# A nanobody interface on holo-[acyl-carrier-protein] synthase

The starting design was a nanobody modelled against holo-[acyl-carrier-protein] synthase from Bacilli, lying across several strands, a loop and a neighbouring helix. Every structure and outcome here was computed, with prediction rather than experiment deciding how each variant ranked.

Target sequence: MIAGLGIDVTDIARIRSAVAHNHHFIDRVLTKQEIEQLEPMSDKRRIEYVAGRFSAKESYSKAYGSGLGSAVRFQDLTIVDNAQGKPVVVSHPFDGNAFVSISHTNDIVMTEVILEQKNRG

Starting binder: EVQLVESGGGLVQPGGSLTLSCAASGFTSSIDLMAWYRQAPGKKRELVAFIFSNGSTSYMDSVKGRFTISRDNAKNSVYLQMNSLRAEDTAVYYCAAKDSDTNKPSWGQGTLVTVSS

Computed backbone of the complex, before any changes:
Amino acid sequence: MIAGLGIDVTDIARIRSAVAHNHHFIDRVLTKQEIEQLEPMSDKRRIEYVAGRFSAKESYSKAYGSGLGSAVRFQDLTIVDNAQGKPVVVSHPFDGNAFVSISHTNDIVMTEVILEQKNRG
Amino acid sequence: EVQLVESGGGLVQPGGSLTLSCAASGFTSSIDLMAWYRQAPGKKRELVAFIFSNGSTSYMDSVKGRFTISRDNAKNSVYLQMNSLRAEDTAVYYCAAKDSDTNKPSWGQGTLVTVSS
């Protein structure tokens, strides 16, 4: 049973600016496991990765119903690329399943999160 | 039916070692992610380490250098070598696996690790 759905559209230029002007921005948005994947990436791929994660975490918070804040924080969510480069949610606060999709152009990122209740209820 | 069966938990003194094992069966497609989580009494379940089918791994900070995750793709098994164990490592350890098609997690029942003098 679907428990929530969230979508987000984020300007990549906004993220590029935030990264350039706030050296704590990446550490605030990404968990350490996500930063490990980021480290070998080119500058362009780094911005896309950060933008995708920012947007996906916004989508998650909308699906959760609280927005980002005390109930759902950036550091509560870990979304990593699998061996095929597909994003997967590996840590999150909802008691159930979370599914994510991330797409982008050169200018925007669009993400979707679906929350699914546990099989037992 | 998908099943994950953990083993290797037990009581150990601080500074000791344990190896956890998890065997997965019943998957109809390849297993993409295998991972270990733990849950201490009164705390939320937390990710300890994960390993993808291509061998890529990651660890939580508090276990880096002490724990090693590995997998045997032919046996659909994942292992956690735990060294230099501390009292704060006491928890129920859960194995999890996601197949490549659905990306839906399956969970084991857990194995208890107690680190106590």
């Amino acid at each position: 049973m679907i428990a929530g759905l969230g979508i987000d559209v984020t300007d990549i230029a906004r993220i590029r600016s935030a990264v350039a002007h706030n050296h704590h921005f990446i550490d605030r948005v990404l968990t350490k496991q996500e930063i490990e994947q980021l480290e070998p990436m080119s500058d362009k791929r780094r911005i896309e990765y950060v933008a995708g994660r920012f947007s996906a975490k916004e989508s998650y918070s909308k699906a959760y119903g609280s927005g980002l804040g005390s109930a759902v924080r950036f550091q509560d969510l870990t979304i990593v690329d699998n061996a095929q480069g597909k994003p997967v949610v590996v840590s999150h606060p909802f008691d159930g399943n979370a599914f994510v999709s991330i797409s982008h152009t050169n200018d925007i990122v669009m993400t979707e999160v679906i929350l699914e209740q546990k099989n037992r209820g | 039916e998908v099943q994950l069966v953990e083993s290797g938990g037990g009581l150990v003194q601080p500074g000791g070692s344990l190896t956890l094992s998890c065997a997965a069966s019943g998957f109809t497609s390849s297993i993409d992610l295998m991972a270990w989580y733990r849950q201490a009494p009164g705390k939320k379940r937390e990710l300890v380490a994960f390993i993808f089918s291509n061998g890529s791994t990651s660890y939580m900070d508090s276990v880096k250098g002490r724990f090693t995750i590995s997998r045997d793709n032919a046996k659909n098994s994942v292992y956690l070598q735990m060294n230099s164990l501390r009292a704060e490592d006491t928890a129920v350890y859960y194995c999890a696996a996601k197949d490549s098609d659905t990306n839906k997690p399956s969970w084991g029942q857990g194995t208890l690790v107690t680190v106590s003098s």

Numbering is sequential along each chain, not by an antibody scheme. The binder's Leu47, Phe50 and Phe52 covered target Val90, Val80 and Val88, respectively, while its Tyr37 hydrogen-bonded to the Val90 backbone. Framework residues Asp61 and Lys64 formed salt bridges with Lys32 and Glu36 on the target helix, and CDR3 lay along the strands.

## 1. Phe52Leu + Lys104Tyr

In CDR2, Phe52 rested against target Val80, Asp81, Asn82 and Val88. In CDR3, Lys104 touched target Asn97 and paired with Glu116. Adding these edits was predicted to make binding far weaker. No reliable pose emerged, so the loss of aromatic surface or of positive charge could only be suspected.

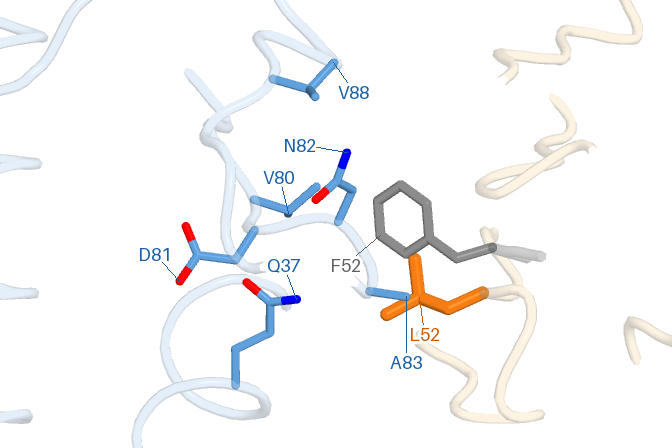
Phe52Leu beside target Val80, Asn82 and Val88, with the old side chain gray, the new one orange and target residues blue. Only one of the repeated predictions is pictured each time, with dashes for its possible hydrogen bonds; the text counts only contacts that most of the models share.

## 2. Thr102His + Asn103Pro

Within CDR3, Thr102 grazed target Phe99 and Asn103 lay against target Val88. When this pair was tried, modelled binding dropped sharply. The binder could not be placed with confidence. Proline may have constrained the loop unfavorably, although the bulkier histidine could also have contributed.

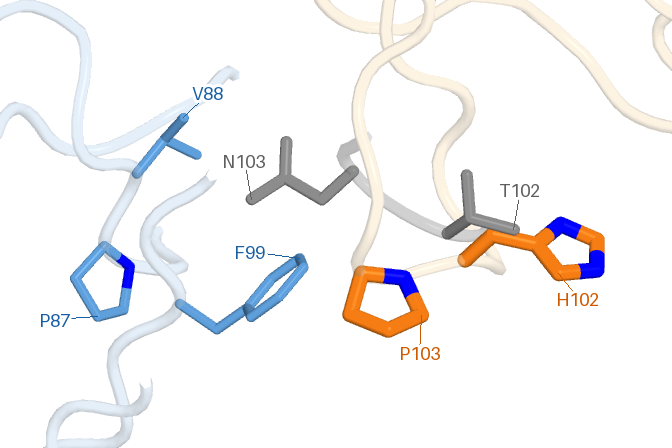
Thr102His + Asn103Pro near target Pro87, Val88 and Phe99.

## 3. Ser58Ile + Lys104Arg

Ser58 in CDR2 hydrogen-bonded to Glu36 on the target helix, and Lys104 paired with target Glu116. The predicted effect was strongly unfavorable, and the new contacts were uncertain. Since arginine preserved the charge, the missing serine hydroxyl seemed the likelier cause.

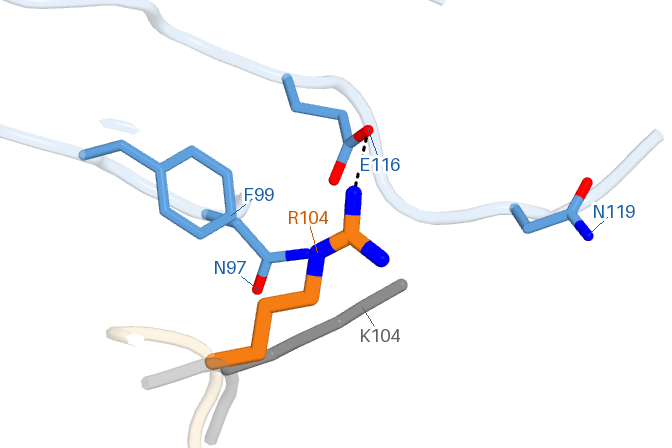
Lys104Arg near target Asn97, Phe99 and Glu116.

## 4. Ser58Val + Asn103Ile

Branched hydrocarbons replaced Ser58, the partner of target Glu36, and Asn103, which touched target Val88. Computed affinity fell far below that of the incumbent, still the starting design. No dependable arrangement was found. Valine could not supply serine's hydrogen bond, but its effect was inseparable from the CDR3 edit.

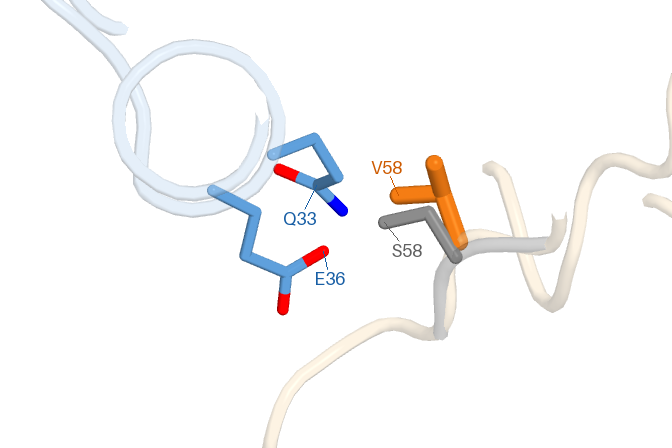
Ser58Val, overlaid on the earlier design's pose, beside target Gln33 and Glu36.

## 5. Asn54Met + Lys104Leu

Asn54 in CDR2 met Ala83 in the target loop, while Lys104 reached target Asn97 and Glu116. According to the prediction, this variant bound far worse than the incumbent. Its placement was unresolved. Both edits put nonpolar groups in place of polar ones, and leucine's inability to form a salt bridge may have mattered.

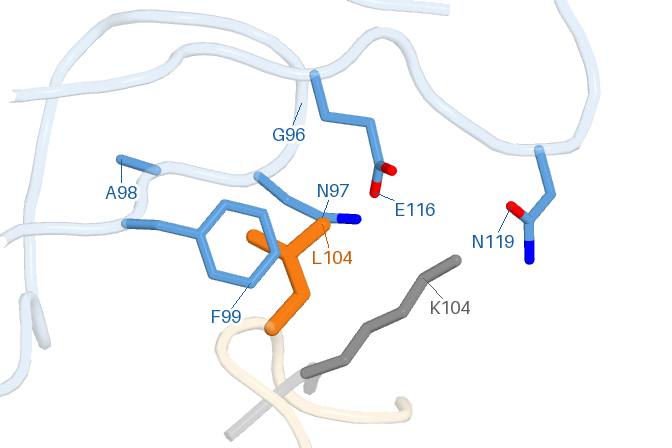
Lys104Leu, overlaid on the earlier design's pose, near target Asn97, Phe99 and Glu116.

## 6. Lys98Asn + Pro105Phe

In CDR3, Lys98 hydrogen-bonded to the backbone of target Val89, and Pro105 touched target Asn97. Together, the edits were expected to make binding far tighter, and this variant became the incumbent.

Phe105 settled on target Val88 and Val90, while Asn98 only brushed Val88. Binder Asn103 gained a hydrogen bond to the target's Pro87 backbone, and binder Asp32 moved its bond from target Asn82 to the Ala83 backbone. Binder Phe52 lost contact with target Val88. Covering the valines with an aromatic ring plausibly helped, though neither edit was tested alone.

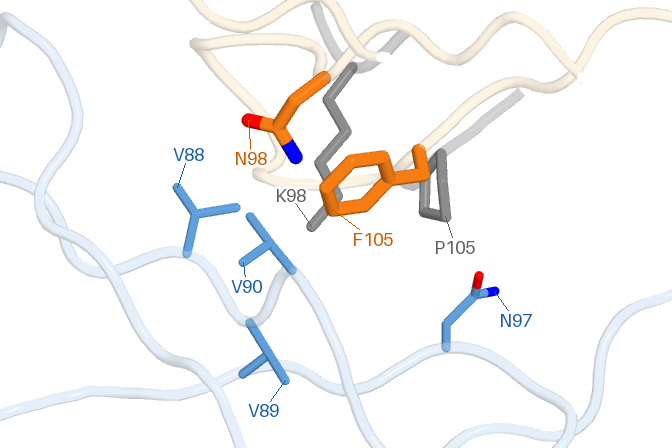
Lys98Asn + Pro105Phe beside target Val88, Val89, Val90 and Asn97.

## 7. Phe50Pro + Tyr59Gln

In the incumbent's CDR2, Phe50 lay against target Gln33 and Val80, and Tyr59 skimmed Gln33. With these edits, modelled binding dropped steeply. Pro50 lost Val80, both new residues only grazed Gln33, and binder Ser58 lost its bond to target Glu36. Proline probably removed useful hydrophobic surface and may have distorted the binder's strand.

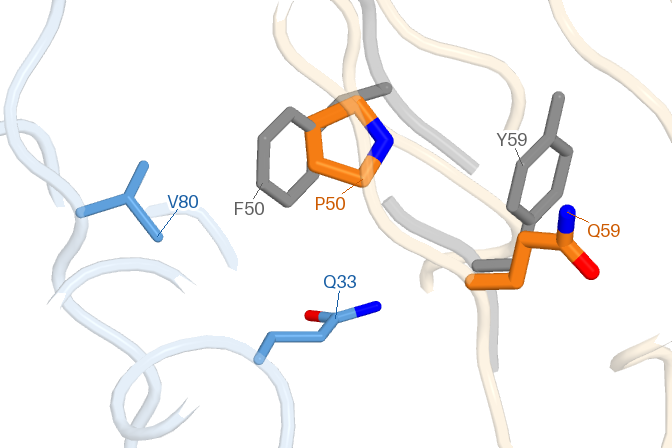
Phe50Pro + Tyr59Gln beside target Gln33 and Val80.

## 8. Phe52Leu + Lys104Arg

Phe52 now touched target Asp81 and Asn82, while Lys104 lay on target Asn97 and Phe99. The predicted effect was favorable, and both edits were carried forward in a new incumbent.

Leu52 fitted against target Asn82 and Ala83, and Arg104 kept Phe99 while forming a salt bridge with target Glu116. Binder Leu33 reached target Val90, and binder Ser58 gained packing and a hydrogen bond at target Gln33, which binder Phe50 released. Arginine's reach may have suited the acidic partner. Both edits had appeared in losing pairs, suggesting that their value depended on the accompanying edit or the altered CDR3.

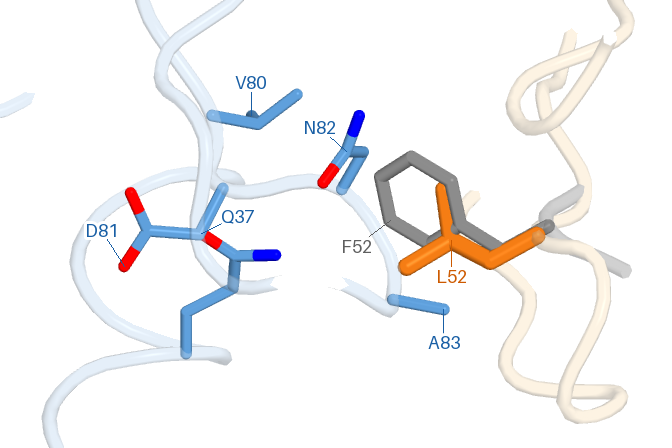
Phe52Leu near target Asp81, Asn82 and Ala83.

## 9. Asp32Gly + Asp101Tyr

Asp32 in CDR1 sat against target Asn82 and Ala83, bonding to the latter's backbone. Asp101 in CDR3 scarcely reached target Lys86. Computed affinity decreased greatly relative to the incumbent, and no trustworthy pose remained. Glycine may have removed an anchor on the target loop, and losing negative charge near Lys86 could have added to the cost.

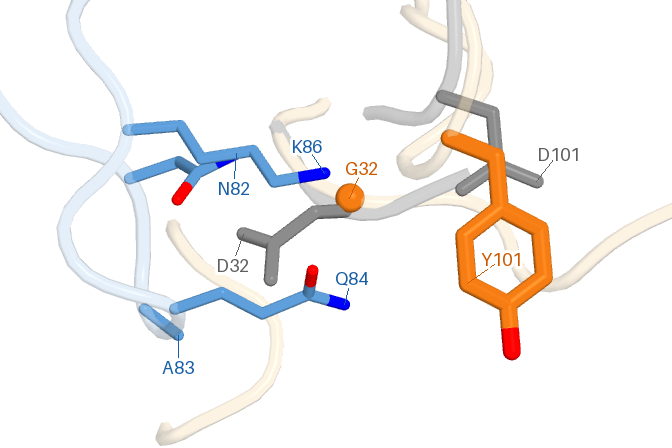
Asp32Gly + Asp101Tyr, overlaid on the earlier design's pose, near target Asn82, Ala83 and Lys86.

## 10. Ser58Ile + Asn103Lys

Ser58 hydrogen-bonded to target Gln33 and Glu36, and Asn103 to the backbone of target Pro87. The prediction had this variant binding far worse than the incumbent. Its geometry was uncertain, but isoleucine lacked a hydroxyl, and the new lysine might have been repelled by target Lys86.

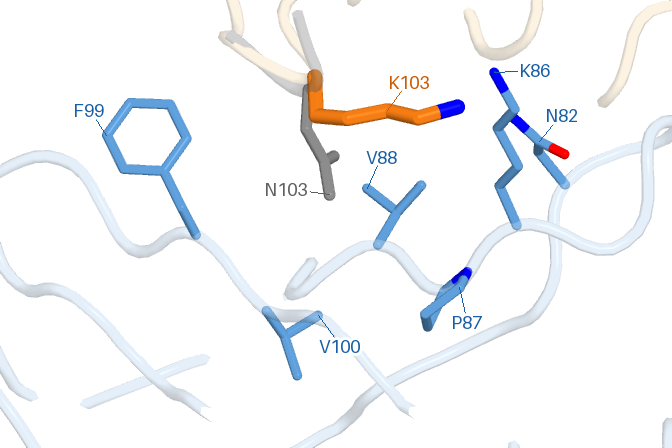
Asn103Lys, overlaid on the earlier design's pose, near target Lys86, Pro87 and Val88.

## 11. Phe50Leu + Leu52Thr

Phe50 covered target Val80, and Leu52 met target Asn82 and Ala83. Introducing the smaller side chains was predicted to weaken binding greatly. Leu50 kept Val80 and added target Val90, whereas Thr52 retained only Asn82. These modest shifts did not explain so large a loss, though reduced hydrophobic bulk may have contributed.

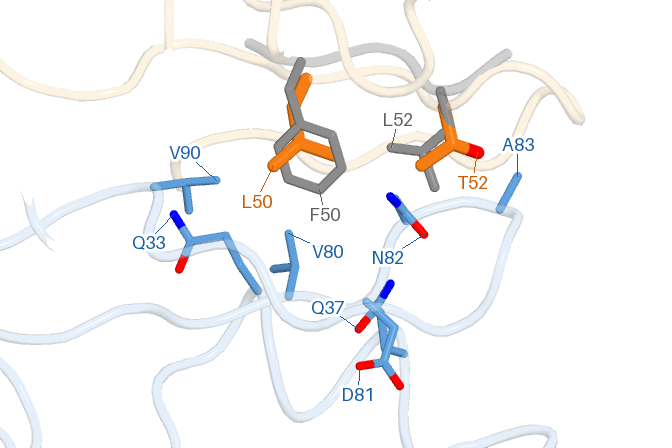
Phe50Leu + Leu52Thr beside target Val80, Asn82, Ala83 and Val90.

## 12. Ser58Gln + Arg104Lys

Ser58 bridged target Gln33 and Glu36, while Arg104 engaged target Phe99 and Glu116. Modelled binding dropped when this pair was tried. Gln58 touched both helix residues but hydrogen-bonded only to the Gln33 backbone. Lys104 lost the salt bridge and most contact with Phe99, and binder Ser100 lost a bond to target Asn82. Preserving polarity and charge was apparently insufficient without the same side-chain geometry.

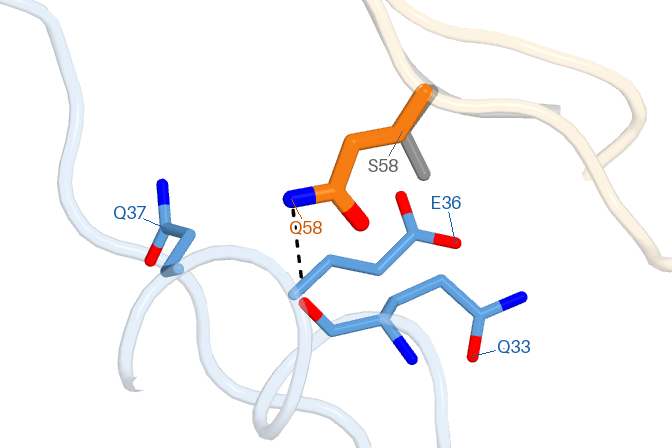
Ser58Gln beside target Gln33, Glu36 and Gln37.

## 13. Tyr59Pro + Phe105Asn

Tyr59 made glancing contact with target Gln33, and Phe105 covered target Val88 and Val90. The computed effect on binding was strongly unfavorable. Asn105 found no stable partner, while Pro59 still grazed Gln33. Binder Ser58 gave up Gln33 to binder Phe50, and binder Ser100 lost its bond to target Asn82. Uncovering the valines was a likely cost, and proline may also have disturbed its neighbour.

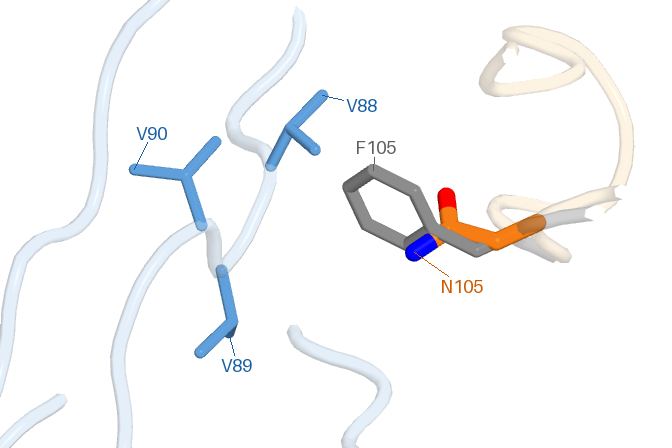
Phe105Asn beside target Val88, Val89 and Val90.

## 14. Asn98Glu + Arg104Pro

Asn98 rested on target Val88, and Arg104 contacted target Phe99 and Glu116. Predicted affinity fell far below the incumbent's. Glu98 gained a hydrogen bond to target Asn82 and a salt bridge to Lys86, while Pro104 touched target Asn97 and Phe99 but could not pair with Glu116. Binder Ser100 and Asn103 lost their bonds to target Asn82 and Pro87. The new polar contacts apparently could not offset the wider disruption of CDR3.

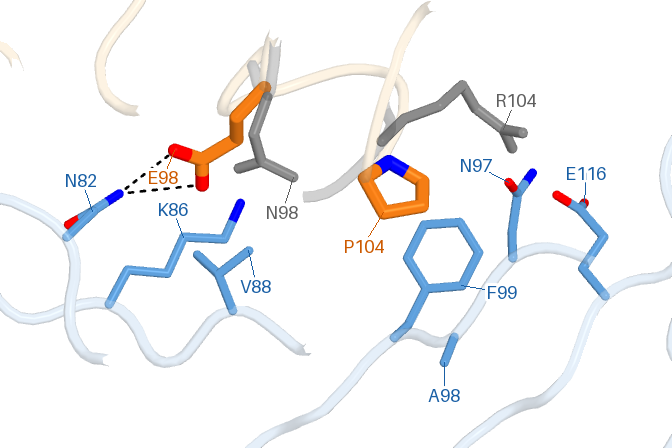
Asn98Glu + Arg104Pro near target Asn82, Lys86, Phe99 and Glu116.

## 15. Ser53Phe + Asn54Met

Both CDR2 residues met target Ala83, Ser53 only lightly. According to the prediction, the variant bound far worse than the incumbent. Neither replacement kept a lasting contact. Binder Ser58 also lost its packing against target Gln33, and binder Ser100 its bond to target Asn82. The target loop probably offered no pocket for large nonpolar groups.

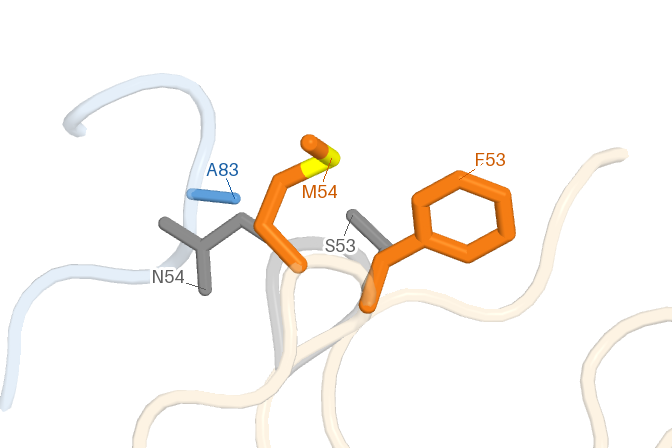
Ser53Phe + Asn54Met near target Ala83.

## 16. Asp32Val + Phe50Met

Asp32 held the target at Asn82 and Ala83, while Phe50 lay on target Val80. These edits were expected to make binding much weaker. Val32 touched target Asn82 and Gln84 without the backbone hydrogen bond, and Met50 retained Val80. Binder Leu33 and Leu52 lost target Val90 and Ala83, respectively, and binder Ser58 lost its bond to target Gln33. Such scattered losses suggested a shift in how the binder sat.

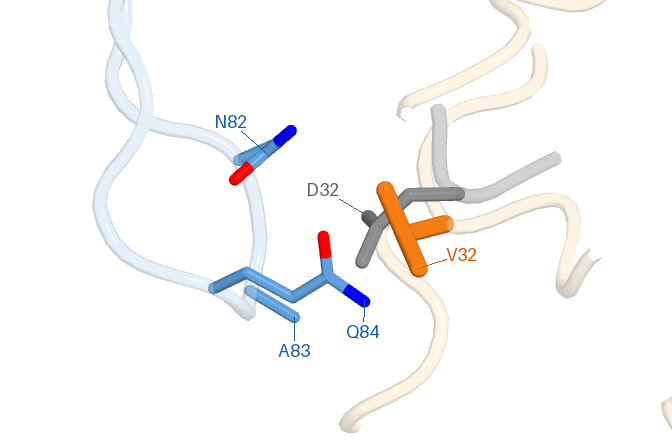
Asp32Val beside target Asn82, Ala83 and Gln84.

## 17. Asn103His + Phe105Pro

Asn103 bonded to the target's Pro87 backbone, and Phe105 spanned target Val88 and Val90. With this pair, modelled binding fell sharply. His103 packed against and hydrogen-bonded to target Lys86, while Pro105 touched target Asn97. Binder Asn98 lost Val88, and binder Ser100 lost its bonds to target Asn82 and Lys86. As in variant 13, removing the ring from the valines probably contributed.

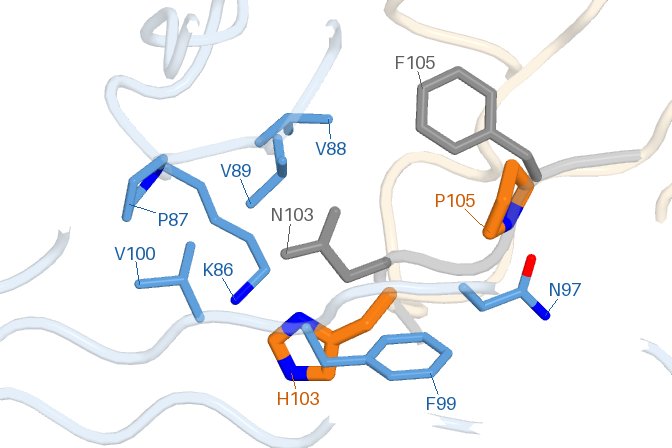
Asn103His + Phe105Pro near target Lys86, Pro87, Val88 and Asn97.

## The final design and the target's preferences

Variant 8 was the overall best, with predicted binding far better than the starting design's and a confidently modelled interface. It carried Phe52Leu + Lys98Asn + Lys104Arg + Pro105Phe.

Final binder: EVQLVESGGGLVQPGGSLTLSCAASGFTSSIDLMAWYRQAPGKKRELVAFILSNGSTSYMDSVKGRFTISRDNAKNSVYLQMNSLRAEDTAVYYCAANDSDTNRFSWGQGTLVTVSS

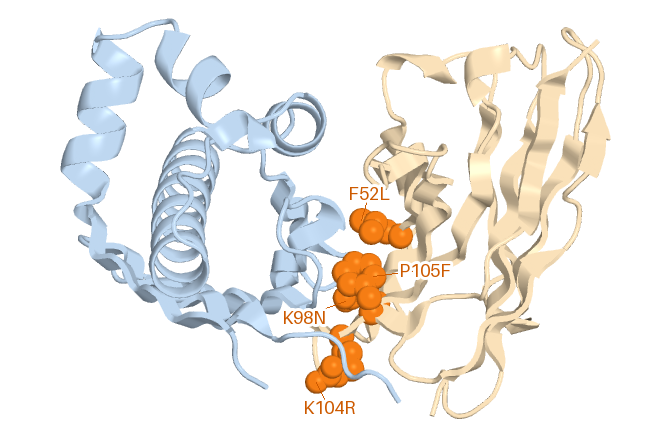
The final complex, with the target pale blue, the binder pale orange and side chains that differ from the start as orange spheres.

The predictions favored hydrophobic cover for the target's strand valines: binder Phe105 over Val88 and Val90, Phe50 over Val80, and Leu33 and Leu47 against Val90. Leucine sufficed at binder position 52 in this setting, and neutral asparagine was accommodated at 98.

Around that core, they favored closely fitted polar groups. Binder Asp32, Tyr37 and Asn103 bonded to the target backbone, and binder Ser100 to target Asn82, Gln84 and Lys86. The binder's small Ser58 suited the target helix, alongside the framework salt bridges, while its Arg104 spanned target Phe99 and Glu116.

The predictions disfavored variants with proline at binder positions 50, 59 or 103 to 105, nonpolar replacements at 32, 53, 54 or 58, no positive charge at 104, or no aromatic ring at 50 or 105. Because every edit came in a pair, these single-position preferences remained inferences. Together they pointed to a binder that covered the valines while keeping the surrounding hydrogen bonds and salt bridges intact.